Side-chain swaps in a minibinder designed against a YgjP-like metallopeptidase domain

The target is a YgjP-like metallopeptidase domain-containing protein from an unclassified Streptomyces, possibly one domain of the full protein: GGRAIAEWYAACGSRWLTVRMPSYAGMIGVSSKALVVRDLGPRWGACAPDGTITVHWAVLQLPAALVDLVLVHELCHLRAPGHGAAFRGLVRRTLPDADERERRFAEEEPELWRGAVR

The starting design is a 76-residue minibinder: NPLDEPITKDEFEFLVRQKRIDAREADSKISRKGMEKAIEKIIKIVESGEKELSYKEVLEEYEKLADKEIAKLEAQ

Backbone model:
Amino acid sequence: GGRAIAEWYAACGSRWLTVRMPSYAGMIGVSSKALVVRDLGPRWGACAPDGTITVHWAVLQLPAALVDLVLVHELCHLRAPGHGAAFRGLVRRTLPDADERERRFAEEEPELWRGAVR
Amino acid sequence: NPLDEPITKDEFEFLVRQKRIDAREADSKISRKGMEKAIEKIIKIVESGEKELSYKEVLEEYEKLADKEIAKLEAQ
Repeated sequence: GGRAIAEWYAACGSRWLTVRMPSYAGMIGVSSKALVVRDLGPRWGACAPDGTITVHWAVLQLPAALVDLVLVHELCHLRAPGHGAAFRGLVRRTLPDADERERRFAEEEPELWRGAVR
Repeated sequence: NPLDEPITKDEFEFLVRQKRIDAREADSKISRKGMEKAIEKIIKIVESGEKELSYKEVLEEYEKLADKEIAKLEAQ
């Protein structure tokens, strides 16, 4: 059922993101403590105080450009807490098309399946 | 390093799925066709079993195949 699919995304997605993260971390100038893919409830990503980056397994249903958006947002929190001008500037510097990706993410987000039967 | 270990069947299936999504998002018909051909070729390479490839090696080989296939189509 839905749990088996979610577990597949979490396991395989962790490996997928492990390949993608170092380039972005280098561009931003940060180093994460760990990368975790799991159910994250209503949130798509999180950056813990210890430097652990978490991505919701359901994000991995999206095209790579949108997955990268979530990853970059959380990596940027390692350097610029909050969502103010410094954070937004860092995201845009890392992904010059960030505004377009955010618009696309907003369009896709309502239709993402999160493992629950409706 | 787990990424240097041989790619598992589940990992390869996931990688292929992600590359098919990327192909559907391609900016042009030529890019999409080239990426789709690269997907077909990487599946043949991995399924042949002639070489035991790591996750990173499969990804690198896919990228090389995609570049080549797109270039071939652009030359037509």

The site comprises target helix residues W8, Y9, C12, G13, R15, W16, T18, V19, L60, Q61, A64, V67 and R104, with L62 and P63 in a loop. The binder lays its first helix across this surface, while its L3 and third-helix residues Y55 and L59 meet target V19. Every structure and binding outcome described here is computed rather than measured. Each step alters the best design so far, called the parent, and swaps always refer to binder residues.

Step 1 makes Q18→R in the first helix, and the design is predicted to bind more tightly. Like glutamine, arginine rests against target W16, but it also hydrogen-bonds to the backbone of target L60 and L62. Its length and multiple donors probably let it reach carbonyls that glutamine leaves unused. Binder D10 gains a backbone hydrogen bond with target W8, while binder K19 leaves target W16. The swap is kept.

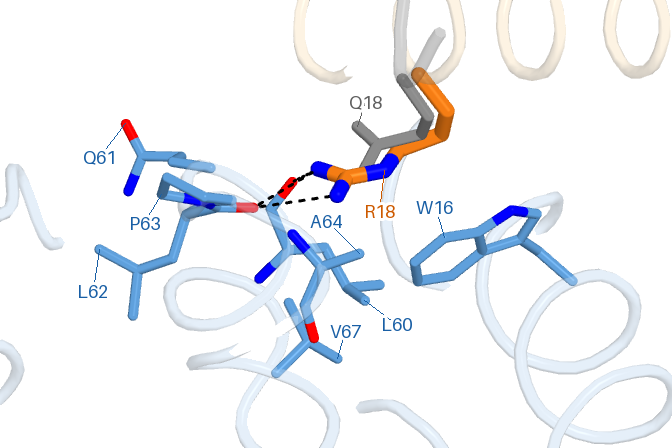
Q18→R near target W16, L60 and L62, with the old side chain gray, the new one orange and target residues blue. Only one of the repeated predictions is pictured each time, with dashes for its possible hydrogen bonds; the text goes by what most predictions agree on, which may be fewer bonds.

Step 2, E25→D farther along that helix, makes binding more likely by the model. Both acids lie against target P63 and form a salt bridge with target R104. The new contact is a hydrogen bond from binder D22 to the backbone of target A64, suggesting that the shorter acid lets this stretch settle more favorably. D25 is carried forward.

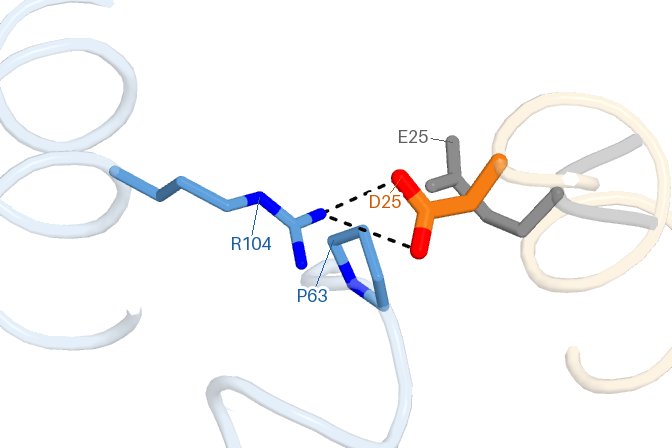
E25→D beside target P63 and R104.

Step 3 places Y55→P in the third helix, and the design is far less likely to bind, by the model. The parent's tyrosine leans on target R15, whereas the variant has no reliable placement on the target. Proline removes both the aromatic ring and a backbone hydrogen-bond donor, so it may cost packing and distort the helix. Y55 stays.

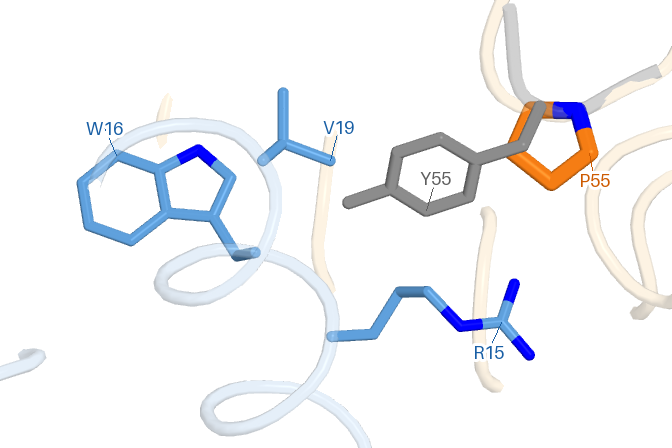
Y55→P overlaid on the parent's pose, with target R15, W16 and V19.

Step 4 combines F14→L and Y55→V, and predicted binding is much weaker. In the parent, first-helix F14 sits among target W8, Y9, C12, G13, W16 and L60, and Y55 meets target R15. With both rings replaced by smaller aliphatic groups, no convincing complex emerges. Lost packing is plausible, but the cost cannot be divided between the swaps. Neither is kept.

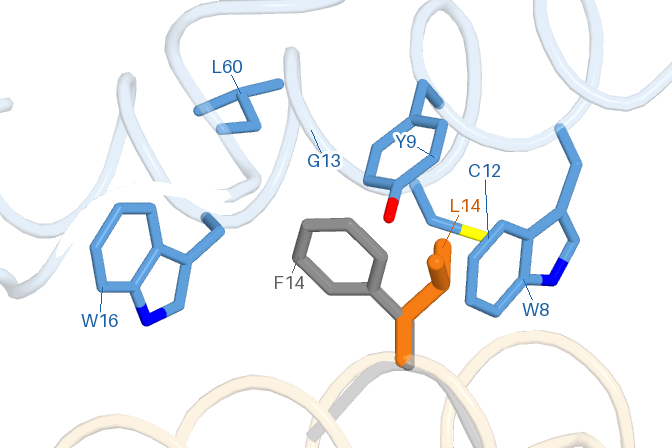
F14→L overlaid on the parent's pose, among target W8, Y9, C12, G13, W16 and L60.

With Y55→W in step 5, the design is predicted to bind far more weakly. Tryptophan keeps the contact with target R15 and adds one with target W16, so the contacts do not explain the decline. The larger ring may fit awkwardly between the helices. The parent is unchanged.

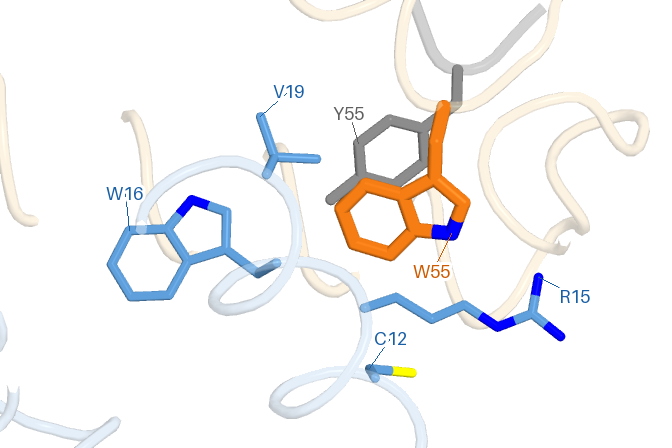
Y55→W near target C12, R15, W16 and V19.

Step 6, D25→Q, leaves the design less likely to bind, by the model. Glutamine still touches target P63, but the neutral amide cannot form the salt bridge with target R104. Since both acids make that bridge, negative charge appears to be what this position needs. D25 remains.

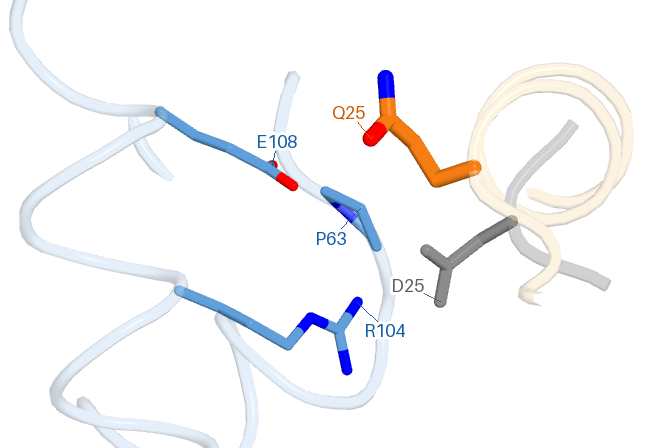
D25→Q with target P63, R104 and E108.

Step 7 introduces I21→M in the first helix, and weaker binding is predicted. Isoleucine fits against target Q61 and P63, while methionine shifts to L62 and P63. Binder D22 also loses its hydrogen bond to target A64, and binder D25 comes away from target P63. The longer, more flexible chain may displace this end of the helix. It is discarded.

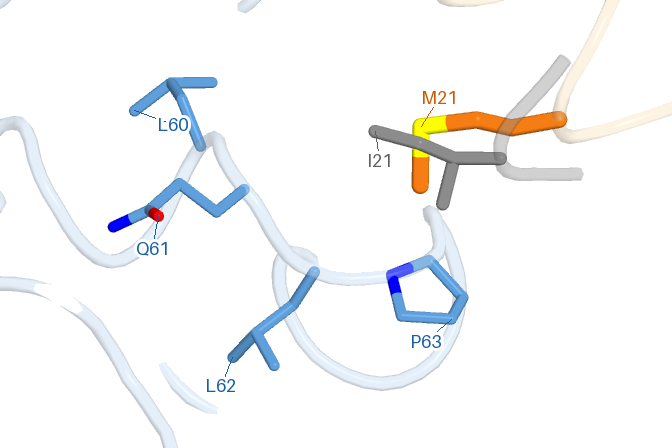
I21→M against target L60, Q61, L62 and P63.

Step 8 pairs K19→M in the first helix with D27→Q in the following loop, and the design is predicted to bind more tightly. Neither position holds a lasting target contact before or after, although binder Y55 gains a hydrogen bond to the backbone of target W16. In the starting design K19 lies near target R20, so relief of charge repulsion is conceivable. The contacts give no direct explanation, however, and neither swap can be credited alone. Both enter the parent.

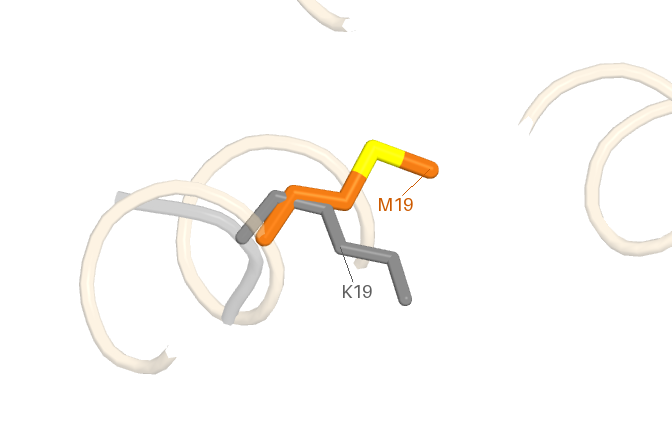
K19→M, with no target residue near enough to be drawn.

For E13→M with F14→L in step 9, the model finds binding far less likely. The parent's E13 only grazes target W8, whereas F14 fills the hydrophobic patch between target W8 and W16. The variant finds no dependable binding position. F14→L, shared with step 4, is the likelier cause, though it is not tested alone. Both swaps are dropped.

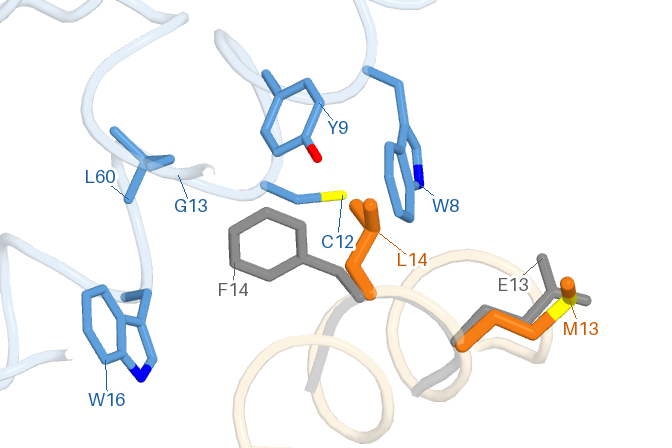
E13→M and F14→L overlaid on the parent's pose, with target W8, Y9, C12, G13, W16 and L60.

Step 10 makes I21→A, and the design is expected to bind more weakly. Alanine only brushes target Q61, L62 and P63, where isoleucine sits firmly against Q61 and P63. The hydrogen bonds from binder R17 to target Y9 and from binder Y55 to target W16 disappear, as does binder L59's contact with target V19. A methyl group seems too small to steady the interface here. I21 is retained.

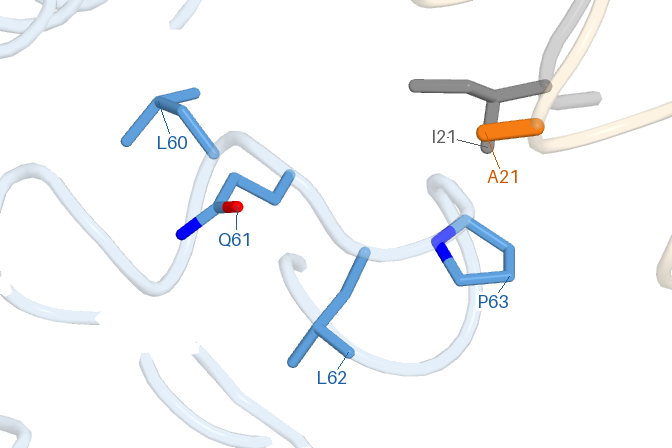
I21→A facing target L60, Q61, L62 and P63.

After I21→K in step 11, the design is much less likely to bind, by the model. Isoleucine's fit against target Q61 and P63 gives way to a complex that cannot be placed with confidence. Lysine probably brings a poorly compensated charge to a spot suited to compact nonpolar packing. The parent stands.

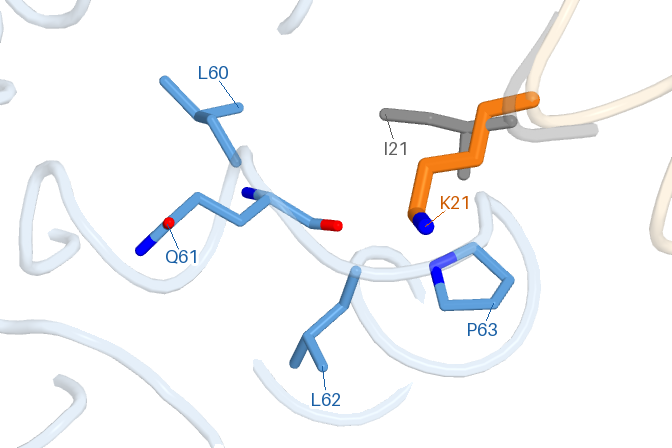
I21→K by target L60, Q61, L62 and P63.

Step 12, R17→L in the first helix, gives tighter predicted binding. Arginine lies against target W8 and hydrogen-bonds to target Y9; leucine gives up that bond and packs against both aromatic residues. Covering these rings with a nonpolar group is apparently worth more than the polar link, and leucine also suits a helix. L17 joins the parent.

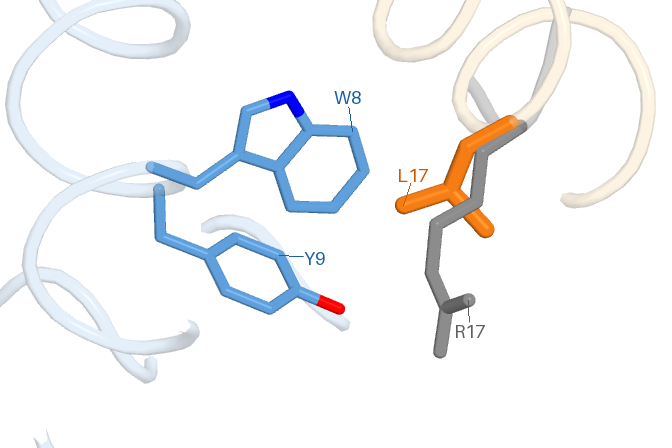
R17→L beside target W8 and Y9.

Step 13 makes F14→I alone, and the design is predicted to bind far more weakly. Phenylalanine reaches from target W8 and Y9 across C12 and G13 to W16 and L60, but isoleucine yields no trustworthy complex. Hydrophobicity alone thus seems insufficient. Together with the leucine variants, this points to a need for a broad, flat ring in the space that target G13 leaves open. F14 stays.

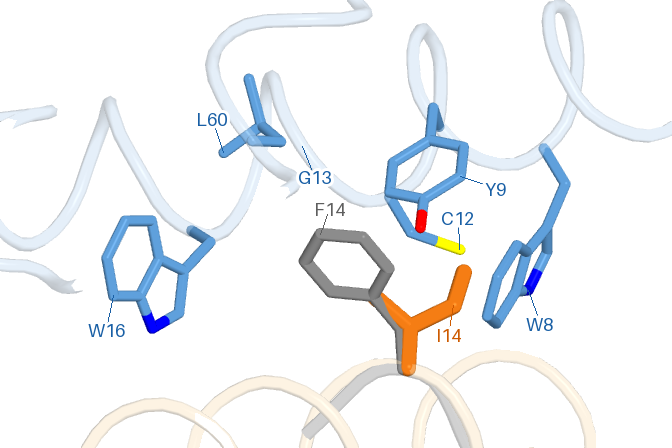
F14→I overlaid on the parent's pose, among target W8, Y9, C12, G13, W16 and L60.

In step 14, Y55→F makes the design more likely to bind, by the model. The parent's tyrosine now contacts target R15 and V19, whereas phenylalanine contacts R15 and W16. Binder L3 gains a contact with target T18, binder E11 with target C12, and binder L59 with target W16. Removing the hydroxyl may let the ring seat more closely, without the bulk of tryptophan or the loss of aromatic surface with proline or valine. F55 is adopted.

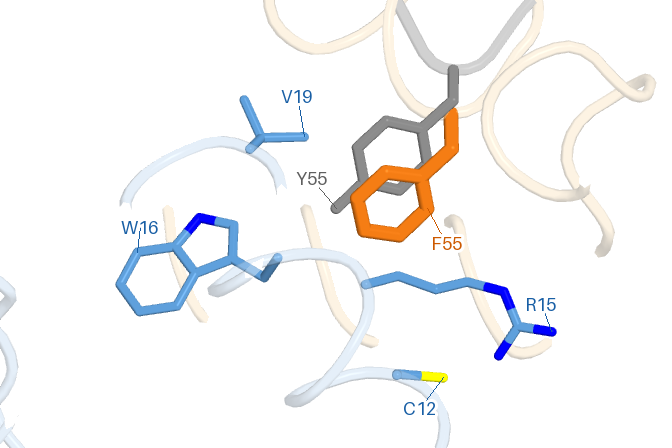
Y55→F near target C12, R15, W16 and V19.

Step 15 makes L15→F in the first helix, and predicted binding weakens sharply. Leucine has only a glancing contact with target W16, and phenylalanine makes no persistent contact with the target. The newly gained contacts of binder E11 with target C12 and binder L59 with target W16 both vanish. The ring may crowd the binder's own helices and disturb their fit. L15 is retained.

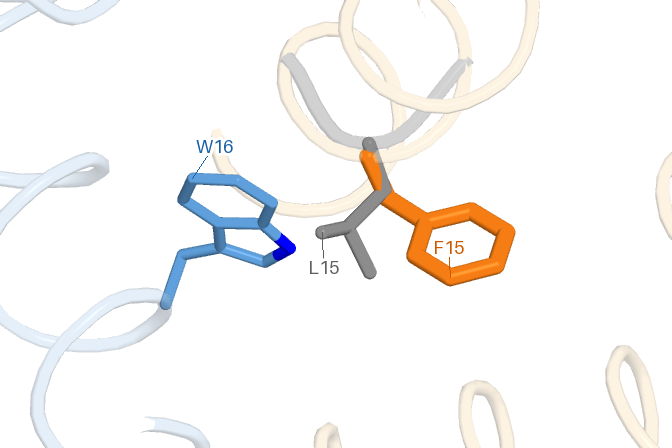
L15→F next to target W16.

Step 16 combines R18→H and D22→T in the first helix, and the design is far less likely to bind, by the model. Histidine keeps the contact with target W16 and the hydrogen bond to the L62 backbone, and touches A64, but loses the bond to L60. Threonine preserves aspartate's packing and hydrogen bond at target A64. Binder L17 leaves target Y9, while binder K56 meets target V19 and binder E63 forms a salt bridge with target R20. Histidine's shorter reach may matter, but the swaps are not separated. Neither is kept.

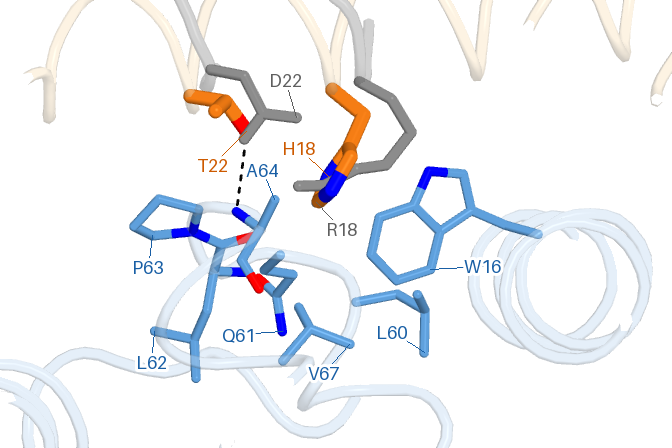
R18→H and D22→T with target W16, L60, Q61, L62, P63, A64 and V67.

The best design overall comes from step 14 and carries R17→L, Q18→R, K19→M, E25→D, D27→Q and Y55→F. It has a confidently modelled interface and is predicted to bind far more tightly than the starting design.

Its sequence is: NPLDEPITKDEFEFLVLRMRIDARDAQSKISRKGMEKAIEKIIKIVESGEKELSFKEVLEEYEKLADKEIAKLEAQ

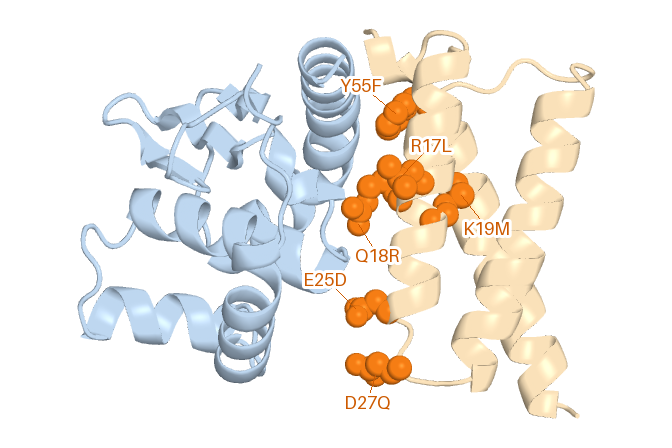
The final complex, with the target pale blue, the binder pale orange and side chains that differ from the start as orange spheres.

Against this target, the predictions favor a nonpolar center flanked by polar anchors. Binder F14 fills the patch around target G13, L17 covers target W8 and Y9, and a branched, medium-sized I21 fits target Q61 and P63. In the third helix, phenylalanine at 55 suits target R15 and W16, beside binder L59 on target W16 and V19. The favored polar residues are arginine at 18, reaching the backbone of target L60 and L62, and a short acid at 25, paired with target R104. Binder E11's salt bridge to target R15 and binder D22's hydrogen bond to target A64 complete the arrangement, though neither is tested alone.

The predictions disfavor replacing the ring at binder position 14 with an aliphatic group, placing alanine, methionine or lysine at 21, removing the charge at 25, enlarging 15 to phenylalanine, putting proline or tryptophan at 55, and combining histidine at 18 with threonine at 22.